Substitutions in a minibinder against UDP-N-acetylglucosamine 2-epimerase

The target was a bacterial UDP-N-acetylglucosamine 2-epimerase.

Target sequence: MLDAVLYNRKLAEERSRILEQLDLKPREFLLITLHRAENTDDPRRMRSIVAALNELSVPAVFPMHPRTRNRLKQMELSLSNPLVQVIEPVGYLDMLRLEANAKKILTDSGGVQKEAFFLQVPVITMRDETEWVETVEQGANRLTGADKTAILEAVERFEVDFTRISSVFGDGRAAERIVDHLMRDSEL

Starting binder sequence: SERALQIVRNSFILFLQHFEEDYEEYMDDDDDYEEEFEKYLKIYLEDFEDILEAARELLEENQ

Modelled complex:
């Protein structure tokens, strides 16, 4: 899986123009995804997350699913921060290009958490739990739930030294151990 | 080579998993997103063709 993610990252760099289209510079923006029902169907969680996003001090891009857009409208919540650029959902290669070039990723997606870990991008997970426990234990994934203060603190202060875990990605043997742990823990 | 084949296989698995996750979000029973899904599907089909072309080239380079 790691080798495939890295291969597809290279393909995305060759084929995607999303950074140029959005005038984004590598590692100078946040990527936001928010679409899991535990968040989008809970007005209290959504209100807290939106409040955090409205206080971001770093440029961000937010490919927003129609379902999330409609839920915000129903809850009368609005993203008022000009640093947060809301765009239409993007395809696989465009998303991978955004993930690989983000400074940090704010997400509630399980797939994005896994991809961020393989791409060596710090991920802030707006859920209370994750199936990717090893990524949290390695210090590459910070769980904040929907807590505004925790989200903003993680955006400002959560840093990952991937050189301390880079041996995991460098020789394939270390990546195999992590994948084996993740697959073993997901079995019942 | 075996390594090139494994990269190709895993790339399609990752693509399909990503598409399935997004498809479920578009086809929620409570919402009508058919027009937006059609636009998204066209983007995914283009990406699929790109991945297929790259996989073909990878296999040829590693023969």
């Amino acid at each position: 899986m790691l080798d495939a993610v890295l291969y597809n990252r290279k393909l995305a760099e060759e084929r995607s123009r999303i950074l140029e289209q959005l005038d984004l510079k590598p590692r100078e923006f946040l990527l936001i995804t928010l679409h899991r029902a535990e968040n989008t169907d809970d007005p209290r969680r959504m209100r807290s997350i939106v409040a955090a996003l409205n206080e971001l001090s770093v440029p961000a891009v937010f490919p927003m699913h129609p379902r999330t857009r409609n839920r915000l409208k129903q809850m009368e919540l609005s993203l008022s921060n000009p640093l947060v650029q809301v765009i239409e959902p993007v395809g696989y290669l465009d998303m991978l290009r955004l993930e690989a070039n983000a400074k940090k990723i704010l997400t509630d997606s399980g797939g994005v958490q896994k991809e961020a870990f393989f791409l060596q991008v710090p991920v802030i997970t707006m859920r209370d739990e994750t199936e990717w426990v090893e990524t949290v234990e390695q210090g590459a994934n910070r769980l904040t739930g929907a807590d505004k203060t925790a989200i903003l603190e993680a955006v400002e202060r959560f840093e990952v030294d991937f050189t301390r875990i880079s041996s995991v990605f460098g020789d394939g043997r270390a990546a195999e151990r992590i994948v084996d742990h993740l697959m073993r823990d997901s079995e019942l | 080579s075996e390594r090139a084949l494994q990269i190709v296989r895993n790339s399609f698995i990752l693509f399909l998993q990503h598409f399935e996750e997004d498809y479920e979000e578009y086809m929620d029973d409570d919402d009508d997103y058919e027009e937006e899904f059609e636009k998204y599907l066209k983007i995914y089909l283009e990406d699929f063709e790109d991945i297929l072309e790259a996989a073909r080239e990878l296999l040829e380079e590693n023969q």

All structures and effects on binding described here were predicted by computation, and none was measured.

1. The first trial made I7F and E36D in the starting binder, the initial baseline. I7, in the first helix, had rested on target D3 and Y7. E36, in the second, had touched target P66 and formed a salt bridge with R69, close to the like charge of E88. Predicted affinity fell, and the baseline was kept. The variant could not be placed reliably on the target, so its contacts offered no explanation, and neither substitution could be singled out.

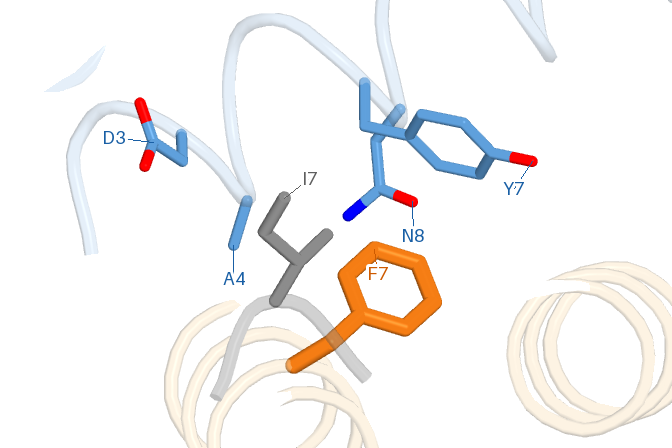
Binder substitution I7F, with the old side chain in gray, the new one in orange, and target D3, A4, Y7 and N8 in blue. Only one of the repeated predictions is pictured each time, with dashes for its possible hydrogen bonds; only those that persist from model to model count as bonds in the text.

2. R3E and L14V altered the first helix, where R3 had paired with target D3 and L14 had packed against target M1, A4 and V5. Predicted affinity hardly moved, and neither was retained. E3 found no lasting partner, while the shorter V14 only grazed target M1, N8 and Y92. Neither the salt bridge nor leucine's full reach seemed essential in this design.

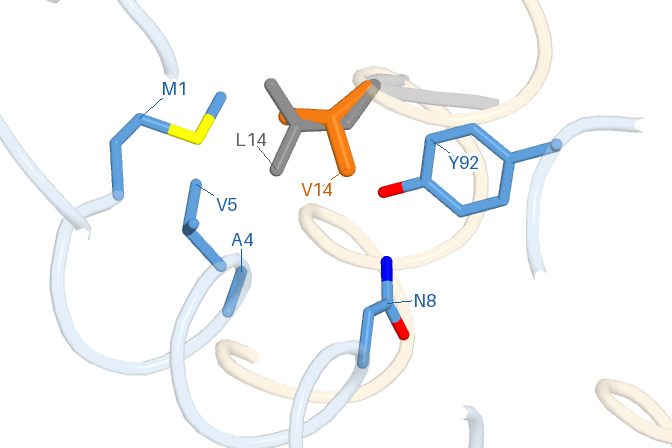
L14V beside target M1, A4, V5, N8 and Y92.

3. The single substitution E25V replaced a first-helix glutamate that had lain against target H35 and H65. Predicted affinity rose sharply, and the variant became the baseline. Valine contacted the same histidines. Elsewhere, binder S11 gained a backbone hydrogen bond with target N8, and binder I13 left target M1. Since the partners at position 25 were unchanged, the gain probably reflected chemistry: a compact nonpolar group can cover histidine rings without the cost of stripping water from a carboxylate.

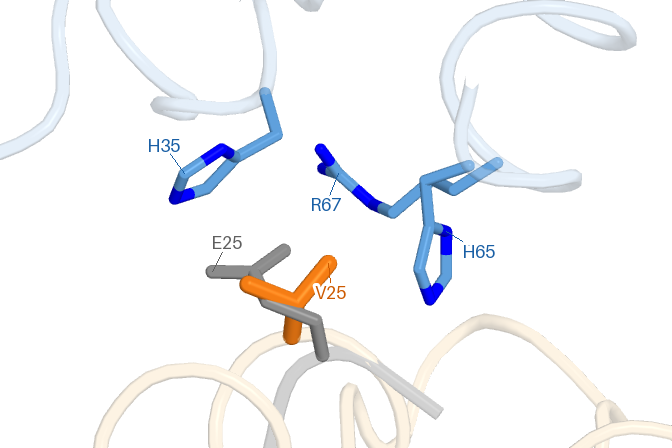
E25V with target H35, H65 and R67.

4. Y26W was combined with D50I. In the baseline, Y26 had touched target H65, and D50, in the second helix, had formed a salt bridge with target R15. The pair was expected to enhance affinity and was carried forward. W26 spread across target H65, P66 and P89, while I50 packed against target L11, R15 and L93. Prolines sit well on aromatic faces, and leucines and the stem of an arginine suit an aliphatic neighbor. Broader nonpolar contact plausibly outweighed the lost ion pair, though the share of each substitution remained unknown.

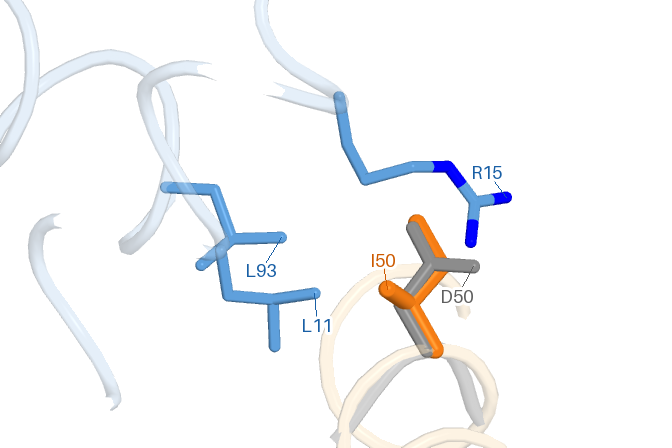
D50I among target L11, R15 and L93.

5. This trial introduced L14S and E36F. L14 had covered target M1, A4 and V5, and E36 had met target P66 and paired with R69. Predicted affinity fell, so both were dropped. S14 made only glancing contacts, F36 had no steady partner, and binder Y33 lost its hold on target P66, R67 and N70. A new hydrogen bond from binder Y40 to target E88 came with an approach of binder E35 to that same acid. Lost packing, the missing salt bridge or charge repulsion could each have contributed.

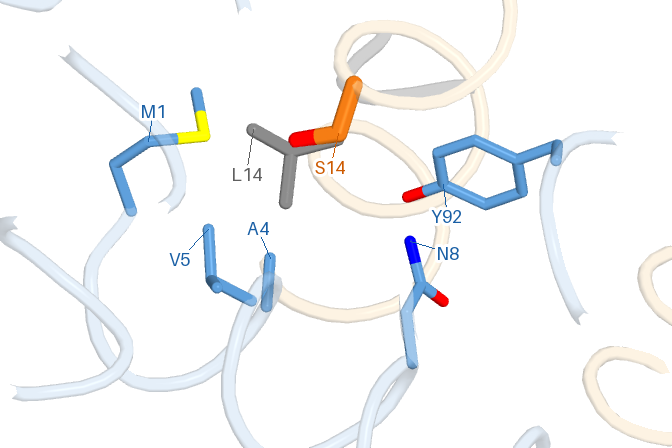
L14S near target M1, A4, V5, N8 and Y92.

6. L14I, Q17R and Y40K were made together. L14 had contacted target M1, A4 and V5; Q17 had hydrogen-bonded to target K114 and S186; and Y40 had rested on target P89 and V90. Predicted affinity fell steeply, and the baseline stood. I14 touched target M1 and Y92, R17 bonded to the backbone of target L182 while staying against S186, and K40 bonded to the backbone of target V90. Binder S11 and H18 also lost contacts. Since valine had been tolerated at position 14, the likelier costs were a positive charge near target K114 or removal of the ring at position 40.

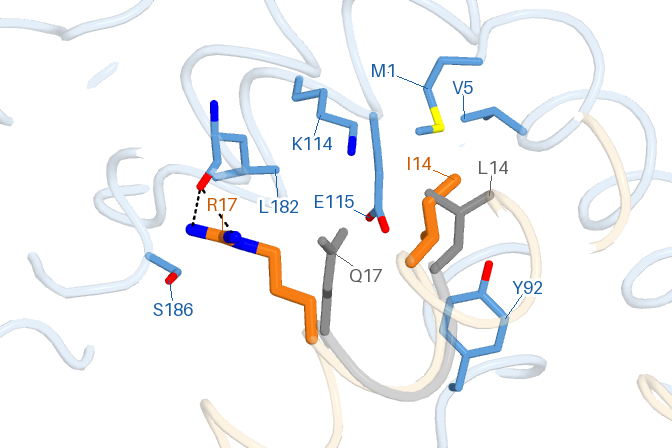
L14I and Q17R with target M1, V5, Y92, K114, E115, L182 and S186.

7. S11Y and F15Y placed tyrosines in the first helix. S11 had fitted against target Y7 and hydrogen-bonded to N8, while F15 had packed with target Y92. The combination was expected to reduce affinity greatly and was set aside. Y11 touched target A4 and Y7 but no longer bonded to N8, and binder A54 lost its backbone hydrogen bond with target Y7. Y15 still met target Y92. A bulky ring in a small polar site seemed the likelier cause, although the added hydroxyl at position 15 could also have mattered.

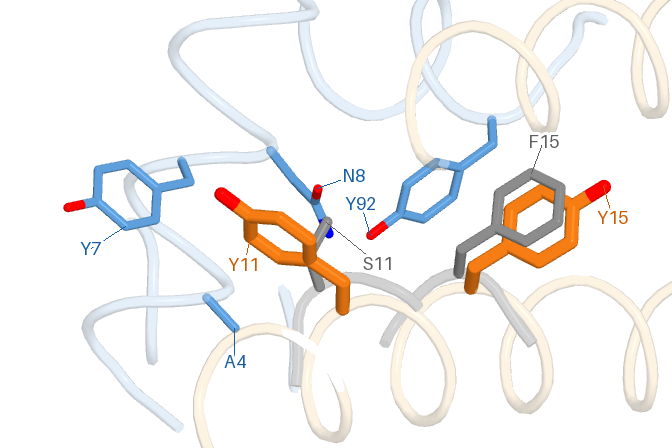
S11Y and F15Y beside target A4, Y7, N8 and Y92.

8. The next substitutions were F15Q, Q17T and D47L. F15 had leaned on target Y92, Q17 had bonded to target K114 and S186, and D47 had hydrogen-bonded to the backbone of target Y92 and L93. A large fall in predicted affinity left the baseline in place. No dependable bound arrangement emerged, so new contacts could not be assigned. Leucine's side chain cannot accept hydrogen bonds and glutamine lacks an aromatic face, so the grip around target Y92 may have suffered, but no single cause was established.

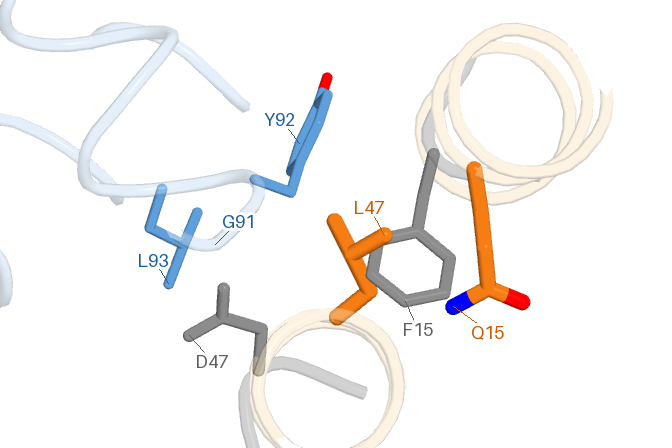
D47L and F15Q near target G91, Y92 and L93, with the variant superimposed on the earlier design's pose.

9. I7L, S11D and E36K were tried as a group. I7 had contacted target D3 and Y7, S11 had engaged target Y7 and N8, and E36 had touched target P66 while pairing with R69. Predicted affinity fell markedly, and none was kept. L7 preserved the old packing and added target A4, whereas D11 merely brushed target A4, Y7 and N8. K36 stayed on target P66 without the salt bridge. The lost hydrogen bonding at position 11 and the charge reversal at position 36 were both plausible causes.

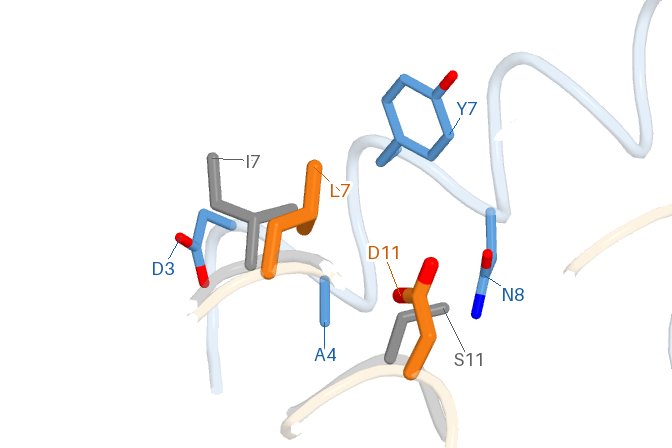
I7L and S11D with target D3, A4, Y7 and N8, the old binder superimposed on the new pose.

10. This trial combined D28S, I51M and L58F. D28, in the loop between the helices, had formed a salt bridge with target R67. In the second helix, I51 had touched target Y92 and L58 had touched target Y7. Predicted affinity rose, and all three entered the baseline. S28 held target R67 by a hydrogen bond, M51 reached target L11 as well as Y92, and F58 lay against target Y7. Binder Q17 also picked up target L188. Flexible methionine may have filled the nonpolar space better, and phenylalanine may have suited the tyrosine ring, but no contribution was isolated.

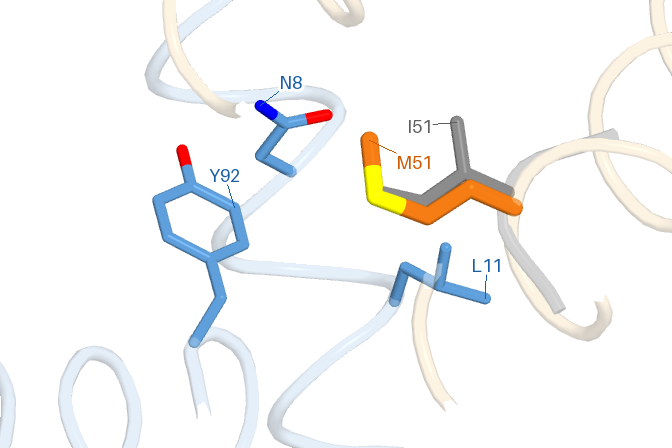
I51M with target N8, L11 and Y92.

11. Q6R and H18R put arginines in the first helix. Q6 had made no persistent contact, while H18 had packed against target Y92 and M95 and hydrogen-bonded to E115. Affinity was expected to stay about the same, and the baseline was unchanged. R6 remained unengaged. R18 kept target Y92 and formed a salt bridge with E115 but gave up M95, and binder Y40 lost target P89. The new ion pair may only have offset the lost packing.

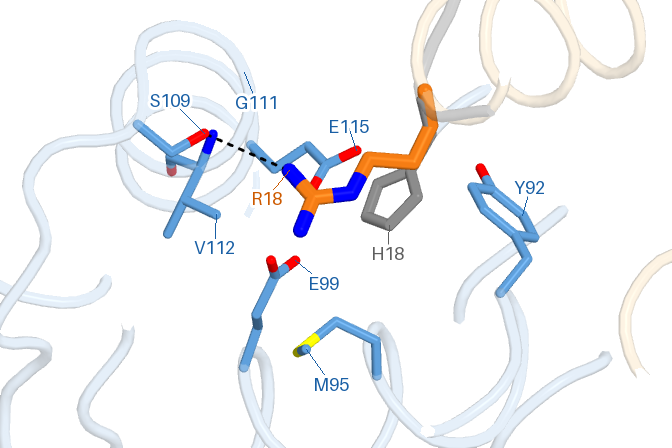
H18R among target Y92, M95, E99, S109, G111, V112 and E115.

12. I7L returned, now with Q17H. I7 had rested on target D3 and Y7, and Q17 had bonded to target K114 and the S186 backbone while touching L188. Predicted affinity held level, and the pair was not adopted. L7 again added target A4, and H17 bonded to target S186 but lacked the K114 and L188 contacts. Binder R3 lost its salt bridge. The tolerance of leucine here suggested that the fall in trial 9 arose from S11D, E36K or both.

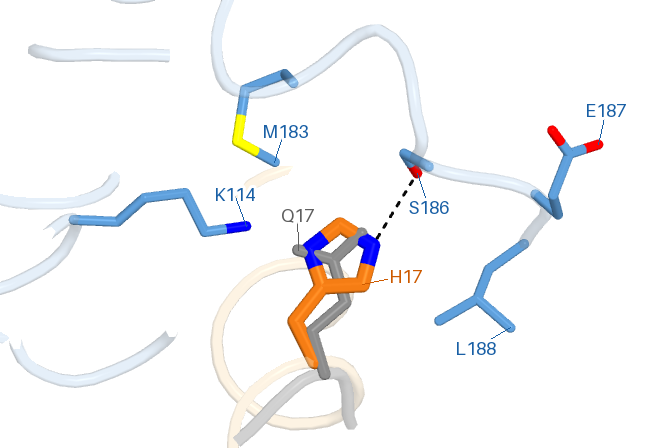
Q17H beside target K114, M183, S186, E187 and L188.

13. D47E lengthened by one methylene the acid that had bonded to the backbone of target Y92 and L93. This alone was expected to reduce affinity, so aspartate stayed. E47 kept those hydrogen bonds and packed against target G91, Y92 and L93, but binder I50 lost target L93, and binder Q17 and E21 lost target L188 and R36, respectively. Fitting a longer side chain to the same backbone site probably displaced the binder enough to loosen its packing.

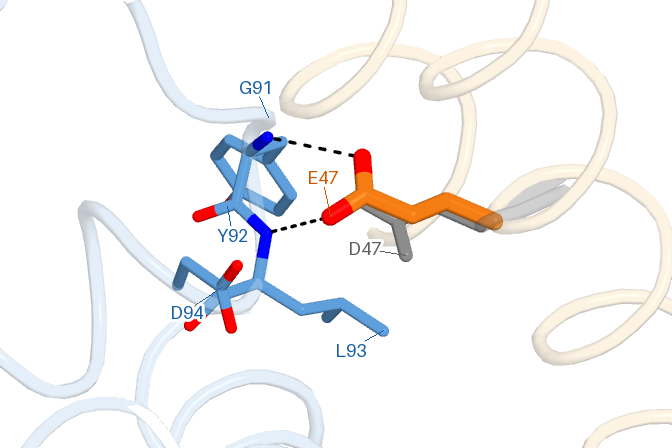
D47E with target G91, Y92, L93 and D94.

14. R3M and N10R changed residues facing the start of the target chain, where R3 had paired with target D3 and N10 had touched target M1. There was no appreciable change in predicted affinity, and the baseline remained. M3 had no stable contact, and R10 still lay against target M1. As in trial 2, the salt bridge at position 3 appeared dispensable, perhaps because water competes well for ion pairs at the edge of an interface.

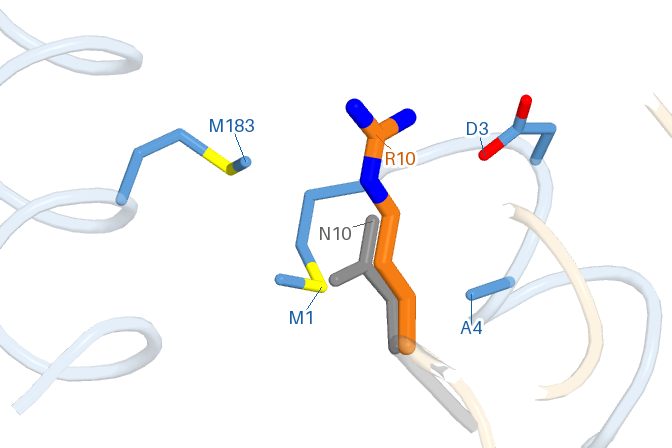
N10R near target M1, D3, A4 and M183.

15. E21D shortened a first-helix glutamate that had formed a salt bridge with target R36 and hydrogen bonds to S109 and the backbone of G110 and G111. Predicted affinity was essentially unchanged, and glutamate was kept. D21 retained only the bond to target G111, and binder E36 lost its salt bridge with target R69. The contacts did not explain why so much polar bonding could be shed at so little cost.

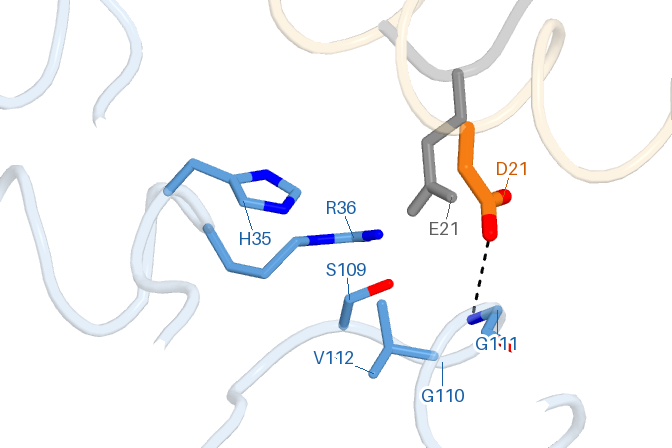
E21D among target H35, R36, S109, G110, G111 and V112.

16. E21S was paired with W26L. E21 had engaged target R36 and the stretch from S109 to G111, and W26 had covered target H65, P66 and P89. Predicted affinity fell, and the variant was discarded. S21 made no lasting contact, L26 only skimmed target H65, and binder Y33 lost its packing against target P66 and R67. Given the tolerance seen in trial 15, loss of the broad indole surface seemed the likelier cause, although removing the acid altogether might also have counted.

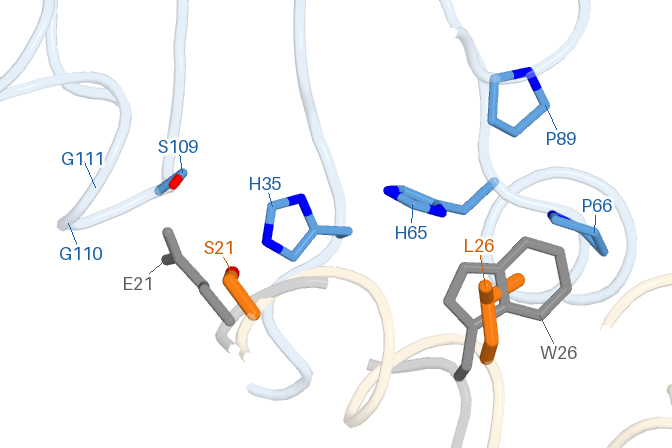
E21S and W26L with target H35, H65, P66, P89, S109, G110 and G111.

17. E36R reversed the charge of the residue that had touched target P66 and paired with R69. The substitution was expected to reduce affinity and was not carried forward. The new arginine found no steady partner, binder Y33 slipped off target P66 and R67, and binder E21 lost its salt bridge. Repulsion from target R69 may have unsettled the packing around P66. Every variant altered at position 36 had lower predicted affinity, but only this one isolated the position, and trial 15 suggested that the salt bridge alone was not the explanation.

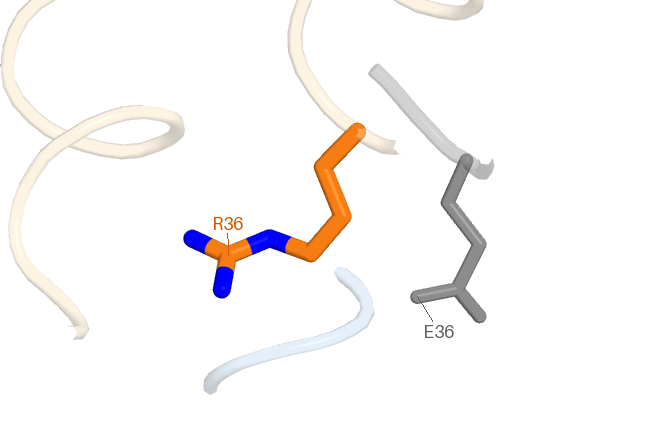
E36R, with the old binder superimposed on the new pose and no target residue near enough to be drawn.

18. N10D placed an acid where asparagine had rested against target M1. Predicted affinity stayed about where it was, and the baseline was retained. D10 made only faint contact with target M1 and A4. With either charge tolerated, position 10 appeared to contribute little.

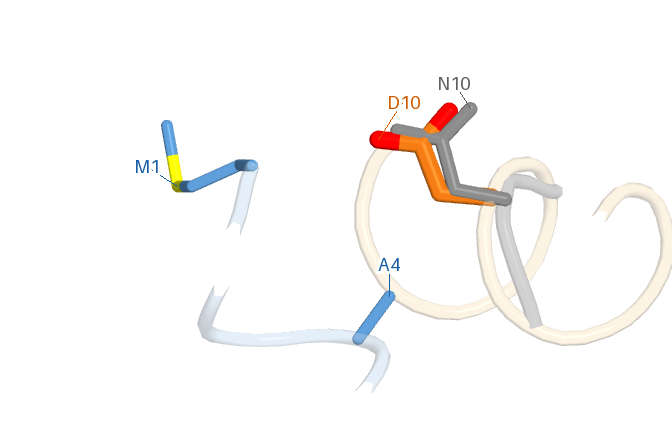
N10D beside target M1 and A4.

The best design overall was the baseline set in trial 10, carrying E25V, Y26W, D28S, D50I, I51M and L58F. Its predicted affinity was far above that of the starting binder, and its interface was modelled with confidence.

Final binder sequence: SERALQIVRNSFILFLQHFEEDYEVWMSDDDDYEEEFEKYLKIYLEDFEIMLEAAREFLEENQ

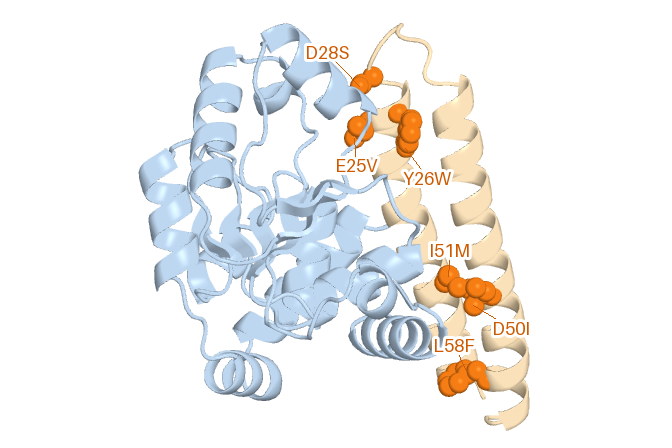
The whole final complex, with the target in pale blue, the binder in pale orange, and side chains that differ from the start as orange spheres.

The predictions favored nonpolar coverage of two regions of the target. Around target H35, H65, P66 and P89, they preferred valine to glutamate at binder position 25, the only gain traced to a single substitution, with a broad aromatic side chain at 26. Along target Y7, L11, Y92 and L93, they favored isoleucine at binder position 50, methionine at 51 and phenylalanine at 58, with F15 retained, although these were judged only in combinations.

Among the binder's polar residues, the predictions favored a short aspartate at 47 against the backbone of target Y92 and L93, glutamate at 36 beside target P66 and R69, and probably a small, neutral hydrogen-bonding residue at 11 facing target N8. Binder positions 3, 6 and 10 tolerated changes of charge, and neither an added nor a lost salt bridge reliably shifted predicted affinity. The changes to avoid were a longer acid at 47, a positive charge at 36 and, less certainly, bulk or charge at 11 and the removal of aromatic rings at 15, 26 and 40.